Q: The target is a biliverdin-producing heme oxygenase from Sphingomonas.

Target sequence: MSATATLQSRTAALHGRVDAAFGGYRLDDAGSYRRFLLAHAQALAAAESLRSRDGTGPDGRSRMALLTRDLSDLGSAVPPPVATEPTPHPAYAWGVHYVLEGSRLGGALLARRVGPDLPTRYLGAGHEAGEWRETRVRIDAEAAGGGAQWLEDAVVGAEACFDLYLRAAATYPP

Starting minibinder: MVTDEEFRRLLDLIAKALDRIAEKTGTSYYYPLFGALITYDRIEEVIERRGRPVADITVDEIEEIMTR

The predicted pose of the binder on its target:
């Protein structure tokens, strides 16, 4: 079983909880969509910081500038990020990267449900062709080079990332 | 492997299948950031295993994969 398949399997329950927590927002209603974006901004800022904290982890394309512009259009500033605690292990950042890059697929799908007068810079920042497959290949390559503990640390990182989203949704309910 | 056109087509088909599932179940179906990850990987794997050109894949086929 590949490292990305293991990450998917090990985090499926927590991932389902996050999807359920975010299931109540109405993306065609400006107020509800604004709260959706506020929750995402809080979680994404924290997650991108965790991914890049030690300087040796994956280099992901940030979406914070796009999200900031969308919130500005809706009359909101970016909120303070969810509080985080660092981990010293590089594989943790790769677990965070897995979750963040996977979320681009969902964003592209959700952009179709946003009201016609509402901004979609953040959600519309999806993958180019082959980019998601390349991300999975890189994660598998890092796992192969990292030994047995690498994967356990990556799972912890992915779980922490999903937890950031759960905490953010609690702050900005639908 | 998958071209830009094929990737966009698969995402479009997934979106349409999600809409059909939401209508059938009567839910405001949020398949947001994370459910789409599992769905896309599964669909890509099944389509590759079946050996079918992406151009020939239908929304019905995507929905079948998603609801299995």
């Amino acid at each position: 079983m590949s490292a990305t398949a293991t990450l998917q399997s090990r985090t499926a329950a927590l991932h389902g909880r996050v999807d359920a927590a975010f299931g109540g927002y109405r993306l065609d209603d400006a107020g509800s969509y604004r709260r959706f974006l506020l929750a995402h901004a809080q979680a994404l800022a924290a997650a991108e910081s965790l991914r890049s904290r030690d300087g040796t982890g994956p280099d992901g394309r940030s979406r914070m500038a796009l999200l900031t512009r969308d919130l500005s259009d809706l009359g909101s500033a970016v909120p303070p990020p969810v509080a985080t605690e660092p981990t010293p292990h590089p594989a943790y950042a790769w677990g965070v990267h897995y979750v963040l890059e996977g979320s681009r697929l969902g964003g592209a799908l959700l952009a179709r449900r946003v009201g016609p007068d509402l901004p979609t810079r953040y959600l519309g920042a999806g993958h180019e062709a082959g980019e998601w497959r390349e991300t999975r290949v890189r994660i598998d390559a890092e796992a192969a080079g990292g030994g047995a503990q690498w994967l356990e640390d990556a799972v912890v990182g992915a779980e922490a990332c999903f937890d950031l989203y759960l905490r953010a949704a609690a702050t900005y309910p639908p | 492997m998958v071209t830009d056109e094929e990737f966009r087509r698969l995402l479009d088909l997934i979106a349409k299948a999600l809409d059909r599932i939401a209508e059938k179940t009567g839910t405001s179906y949020y398949y947001p950031l994370f459910g789409a990850l599992i769905t896309y990987d599964r669909i890509e794997e099944v389509i590759e295993r079946r050996g079918r050109p992406v151009a020939d894949i239908t929304v019905d086929e995507i929905e079948e994969i998603m609801t299995r």

A: All structures and outcomes here are computed predictions, not experimental measurements.

Q: What is the expected binding outcome of the binder mutation Leu37Val?

A: Probably much improved binding, and this variant becomes the parent sequence. In the binder's second helix, leucine touches the target's Tyr98, Gly102 and Trp132; valine trades Tyr98 for Leu105. Binder Leu11 also reaches target Leu105, and the backbone of binder Leu33 gains a hydrogen bond to target Asp19, while some other contacts fade. The binder may settle differently, but the contacts do not explain so large a gain.

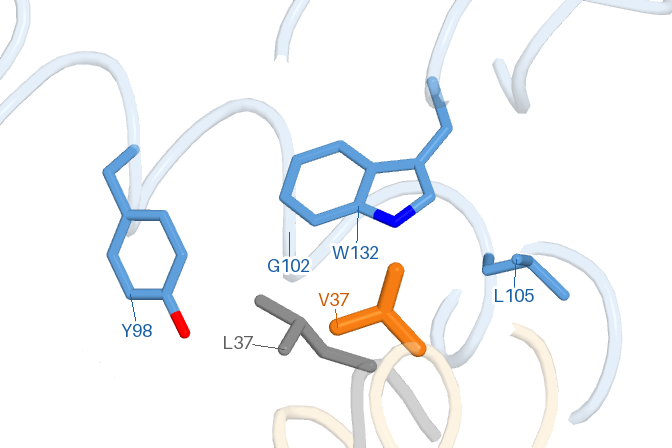
Leu37Val beside target Tyr98, Gly102, Leu105 and Trp132, with the old side chain gray, the new one orange and target residues blue. Only one of the repeated predictions is pictured each time, with dashes for its possible hydrogen bonds; the description keeps to bonds found in a majority of the models.

Q: Consider Gly35Ser. Is it predicted to raise, lower or preserve binding?

A: Preserve it, so the parent sequence stays. At the start of the second helix, glycine already hydrogen-bonds to target Asp19 through its backbone. Serine keeps that bond and adds one from its hydroxyl, perhaps gaining little because water is an equally good partner.

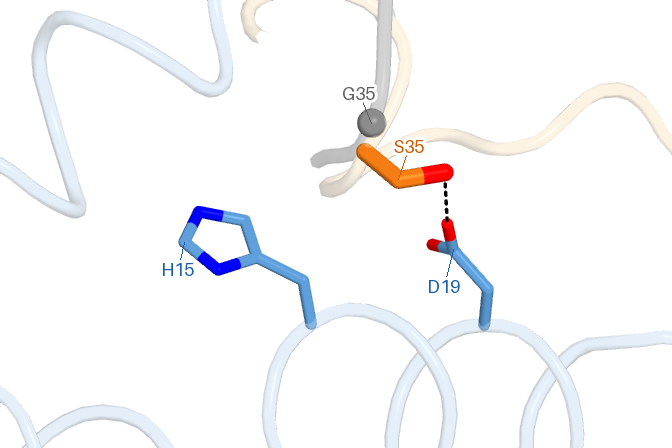
Gly35Ser with target His15 and Asp19.

Q: In the predictions, does Tyr30Leu undermine what the parent sequence does well?

A: No, it keeps pace, though it is not adopted. This loop tyrosine lies against the target's Phe22, Gly23 and Leu110, whereas leucine reaches only Gly23. Binder Tyr29 picks up target Arg113. The ring's broader contact appears dispensable.

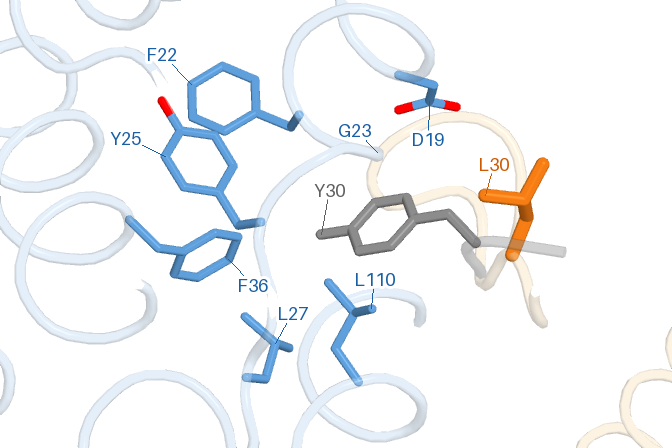
Tyr30Leu near target Phe22, Gly23 and Leu110.

Q: What binding outcome is expected from Leu11Met?

A: Probably no change, and leucine stays. From the first helix, leucine touches target Leu105, and the longer methionine also reaches Leu109. Either hydrophobic side chain seems to suit this nonpolar patch.

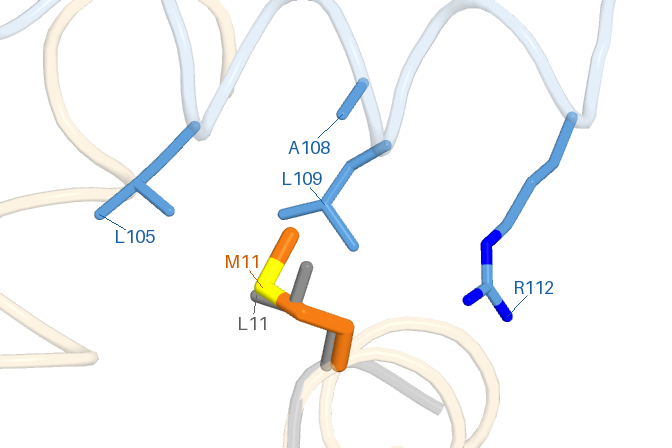
Leu11Met near target Leu105 and Leu109.

Q: Take Ala15Asp, Leu33Glu, Gly35Ser and Val37His together. Do they raise, lower or preserve predicted binding?

A: They raise it, and all are carried forward. In the first helix, Ala15 simply rests against target Arg112, while aspartate forms salt bridges with Arg112 and Arg113. In the loop, Glu33 loses leucine's contact with target Ser103 but hydrogen-bonds to His40. Ser35 again offers its hydroxyl to target Asp19. Binder His37 gives up valine's contact with target Leu105, regains Tyr98 and hydrogen-bonds to His15.

Matching polar groups to polar partners plausibly helps, but no single mutation can take the credit, and Gly35Ser alone was neutral.

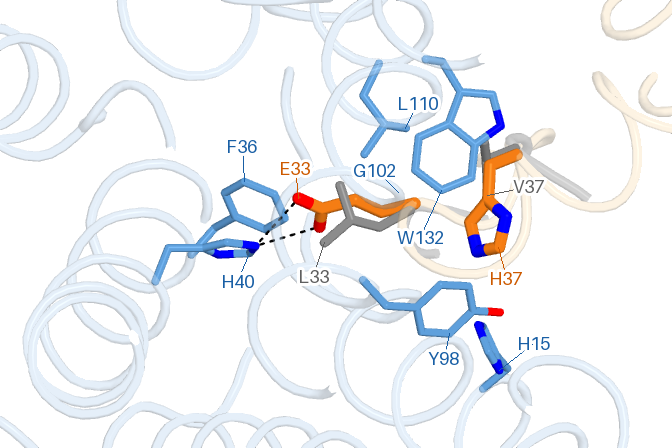
Leu33Glu and Val37His among target His15, His40, Tyr98, Leu110 and Trp132.

Q: Is Leu18Met expected to undermine the parent sequence's binding?

A: No, it builds on it and is kept. Leucine, in the first helix, only grazes target Leu109, while methionine settles against it. Binder Tyr31 shifts away from Leu109 and gains target Gly23 and Leu27. The flexible, unbranched side chain may fit this hydrophobic surface more snugly.

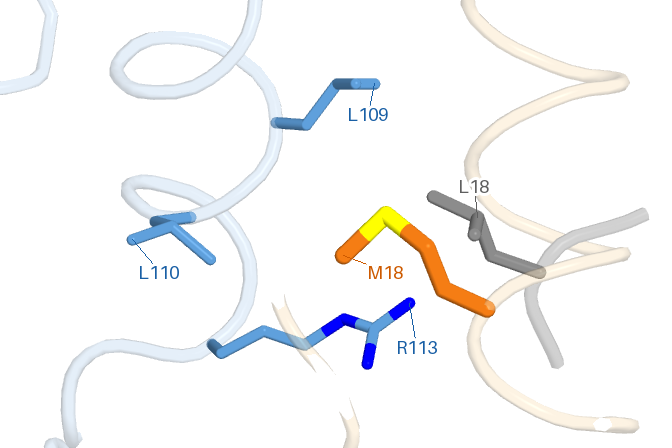
Leu18Met beside target Leu109, Leu110 and Arg113.

Q: What is the expected binding outcome of Tyr29Gln?

A: Probably improved binding, and it joins the parent sequence. The loop tyrosine leans on target Arg26, whereas glutamine hydrogen-bonds to the backbone at target Gly23 and Tyr25. Its amide likely suits the exposed backbone where the target's helix runs into a loop. Binder Tyr31 also swaps target Gly23 for Arg113.

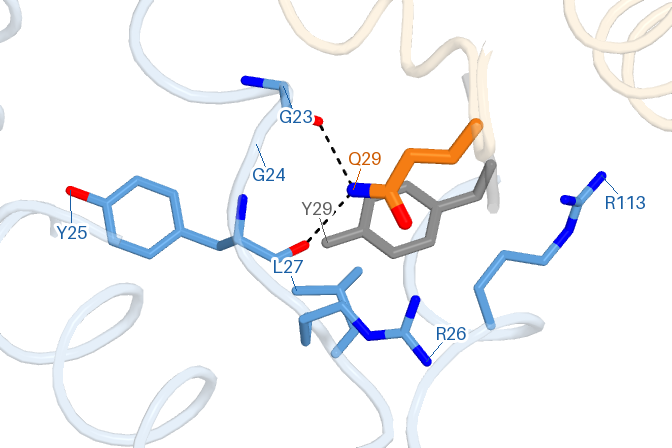
Tyr29Gln with target Gly23, Tyr25 and Arg26.

Q: Consider Glu48Asp. Should it raise, lower or preserve binding?

A: It is predicted to preserve it, and glutamate remains. Both acids form a salt bridge from the second helix to target Arg133, whose long, mobile side chain can presumably accommodate either length.

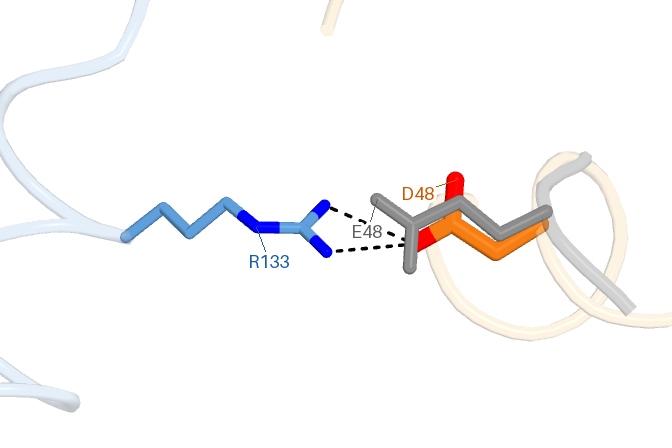
Glu48Asp with target Arg133.

Q: Does Leu11Met undermine predicted binding in the current parent sequence?

A: No, it keeps pace and again is not adopted. Binder Leu11 now touches target Leu109, and methionine spans both Leu105 and Leu109. As before, wider contact brings no clear benefit.

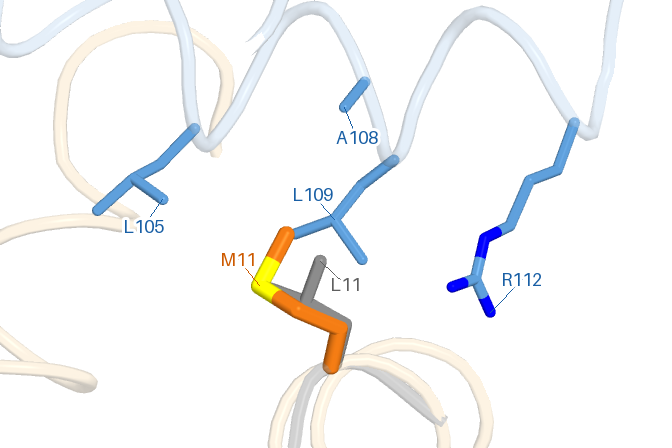
Leu11Met beside target Leu105, Ala108, Leu109 and Arg112.

Q: What is expected of Phe7Val, Leu11Val, Phe34Trp and Glu48Asp combined?

A: Probably diminished binding, so the parent sequence stands. In the first helix, Phe7 lies along the target's His127, Glu128 and Ala129, while valine makes no lasting contact. Val11 touches target Arg112 instead of Leu109. The loop's Phe34 sits among target Val18, Val99, Ser103, Phe162 and Tyr165; tryptophan loses Phe162 and spreads to Asp19, Phe22 and His40. Asp48 keeps the bridge to target Arg133.

Elsewhere, binder Met18 loses target Leu109, and binder Asp15 loses its bridge to Arg112. A loosened first helix or a crowded pocket could be responsible. Only Glu48Asp has been tested alone, and it was neutral.

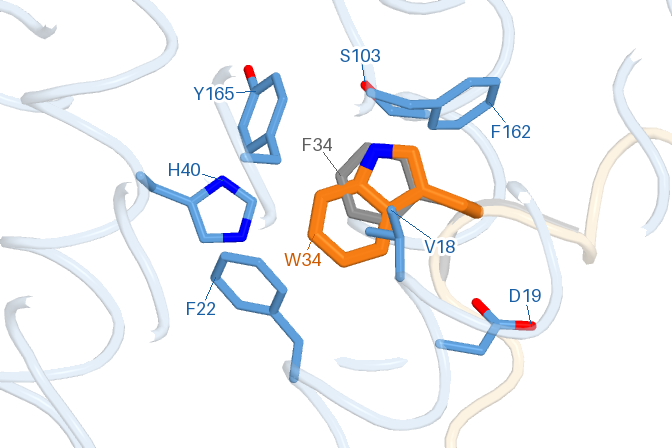
Phe34Trp among target Val18, Phe22, His40, Phe162 and Tyr165.

Q: Does Asp12Leu raise, lower or preserve predicted binding?

A: It preserves it, and aspartate stays. The salt bridge from this first-helix position to target Arg112 disappears, and leucine hardly reaches the arginine. Binder Asp15 also pairs with Arg112, which may make this bridge expendable.

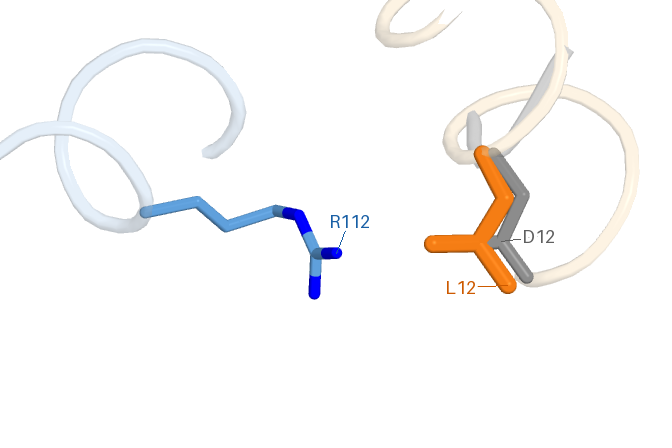
Asp12Leu with target Arg112.

Q: Is Leu11His predicted to undermine the parent sequence's hold on the target?

A: No, it keeps pace without replacing it. Histidine retains leucine's contact with target Leu109 and adds Ala108 and Arg112, while binder Phe7 loses target His127. Position 11 apparently accepts a polar ring as well as a hydrophobic chain.

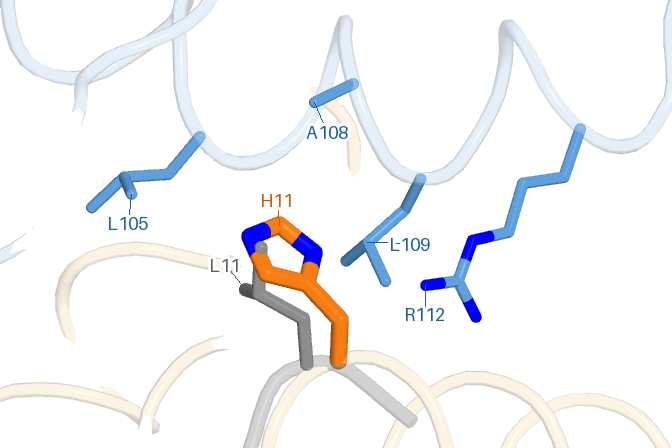
Leu11His near target Ala108, Leu109 and Arg112.

Q: What is the expected binding outcome of Phe34Tyr?

A: Probably greatly diminished binding, so phenylalanine stays. Tyrosine still touches the target's Val18, Ser103, Phe162 and Tyr165, but loses Val99 and gains contact and a backbone hydrogen bond with His15. Its hydroxyl finds no hydrogen-bond partner on the target. The likely cost is burying a polar group in a close-fitting, largely nonpolar pocket.

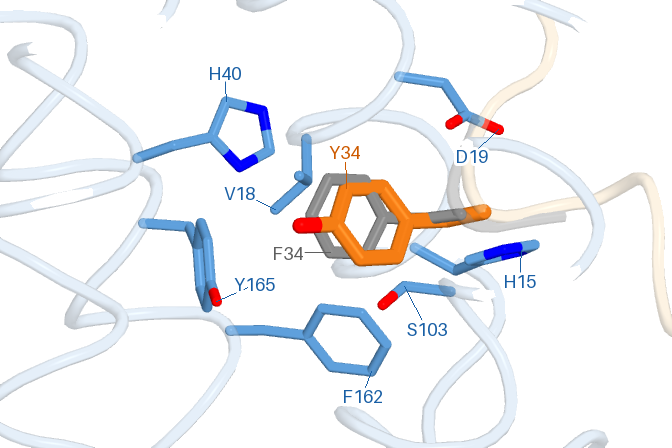
Phe34Tyr among target His15, Val18, Ser103, Phe162 and Tyr165.

Q: Consider Glu44Trp. Is it predicted to raise, lower or preserve binding?

A: Preserve it, leaving the parent sequence as it is. Glutamate in the second helix forms salt bridges with target Arg133 and Arg136, whereas tryptophan just brushes Arg133. Binder Asp41 and Glu48 still engage those arginines, and new contacts, such as binder Tyr40 against target Trp132, may offset the loss.

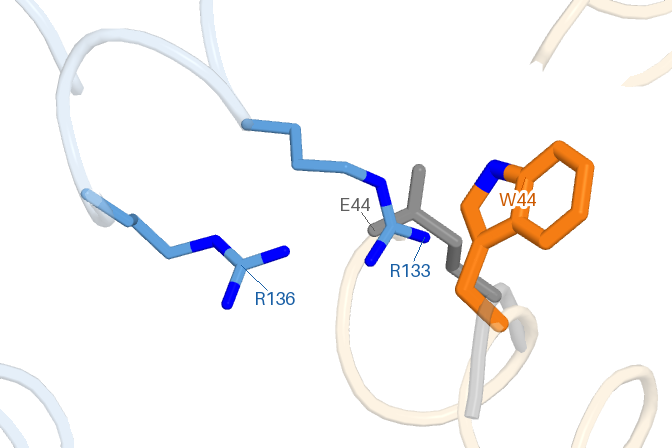
Glu44Trp with target Arg133 and Arg136.

Q: Does Gln29Leu undermine the parent sequence's predicted binding?

A: Yes, it does, and glutamine is retained. Leucine cannot make the hydrogen bonds to the backbone of target Gly23 and Tyr25, and it finds no stable contact instead. With both tyrosine and leucine faring worse, the amide's bonds look like the useful feature here.

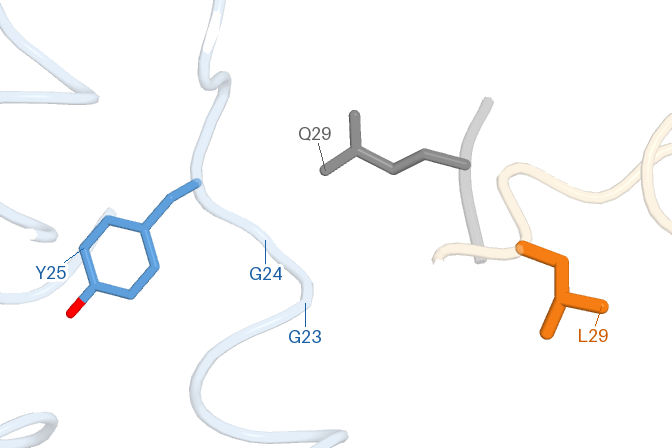
Gln29Leu near target Gly23, Gly24 and Tyr25.

Q: What binding outcome is expected from Leu11Glu, Asp15Gly, Tyr40Pro and Asp41Asn together?

A: Probably greatly diminished binding, and none is carried forward. The variant cannot be placed reliably on the target, so its contacts are unknown. In the parent sequence, Leu11 and Tyr40 touch target Leu109 and Leu105, Asp15 bridges to Arg112 and Arg113, and Asp41 bonds with Trp132 and Arg136.

The mutations remove the charges behind those bridges, put an acid beside a hydrophobic patch, and place glycine and proline in helices, which they tend to destabilize. Any of these could contribute.

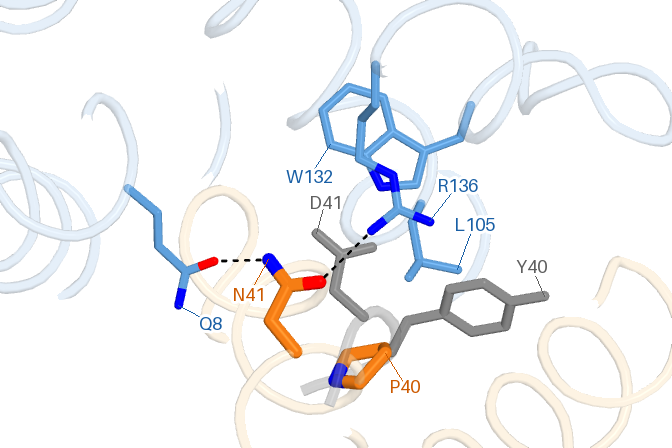
Asp41Asn and Tyr40Pro with target Gln8, Leu105, Trp132 and Arg136.

Q: Consider Ile38Val. Does it raise, lower or preserve predicted binding?

A: It preserves it, and isoleucine stays. From the second helix, isoleucine touches target Gln8 and His15; the shorter valine keeps only Gln8, while binder His37 gains target Leu105. The extra carbon seems to matter little.

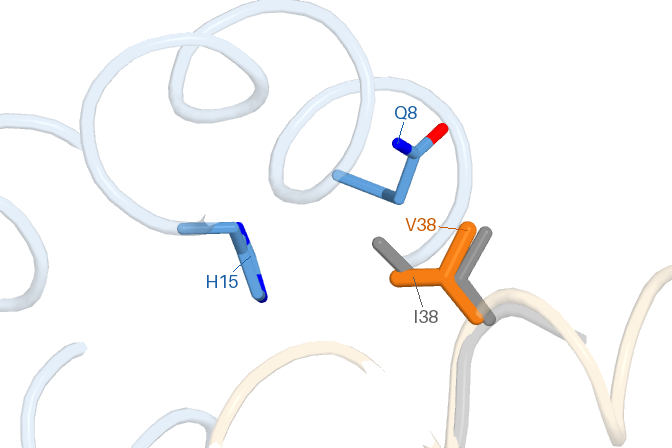
Ile38Val with target Gln8 and His15.

Q: Which design is best overall?

A: The parent sequence established by Tyr29Gln. Relative to the start, it carries Ala15Asp, Leu18Met, Tyr29Gln, Leu33Glu, Gly35Ser and Leu37His, the last by way of valine. It is predicted to bind far better, with a confidently modelled interface.

Final sequence: MVTDEEFRRLLDLIDKAMDRIAEKTGTSQYYPEFSAHITYDRIEEVIERRGRPVADITVDEIEEIMTR

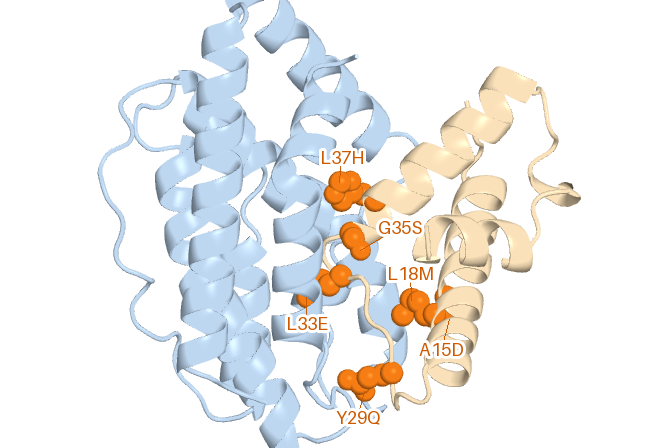
The final complex, with the target pale blue, the binder pale orange and side chains that differ from the start as orange spheres.

Q: What does this target want from a binder?

A: The predictions favor phenylalanine at binder position 34, in the pocket lined by target Val18, Val99, Phe162 and Tyr165. They also favor glutamine at 29 for the backbone of target Gly23 and Tyr25, and methionine at 18 against target Leu109. Position 37, facing target Gly102 and Trp132, prefers valine to leucine. Histidine there is favored as part of a set with binder Asp15, Glu33 and Ser35, which together engage the target's Arg112, Arg113, His15, His40 and Asp19.

Binder acids complement the target's arginines, though those at 12 and 44 are individually replaceable. Positions 11, 30, 38 and 48 also tolerate the single mutations tried.

The predictions disfavor tyrosine at 34 and leucine at 29. On the less certain evidence of combined mutations, they also argue against tryptophan at 34, shrinking Phe7 and Leu11, and trading away the charges at 15 and 41 while putting glycine or proline into the helices.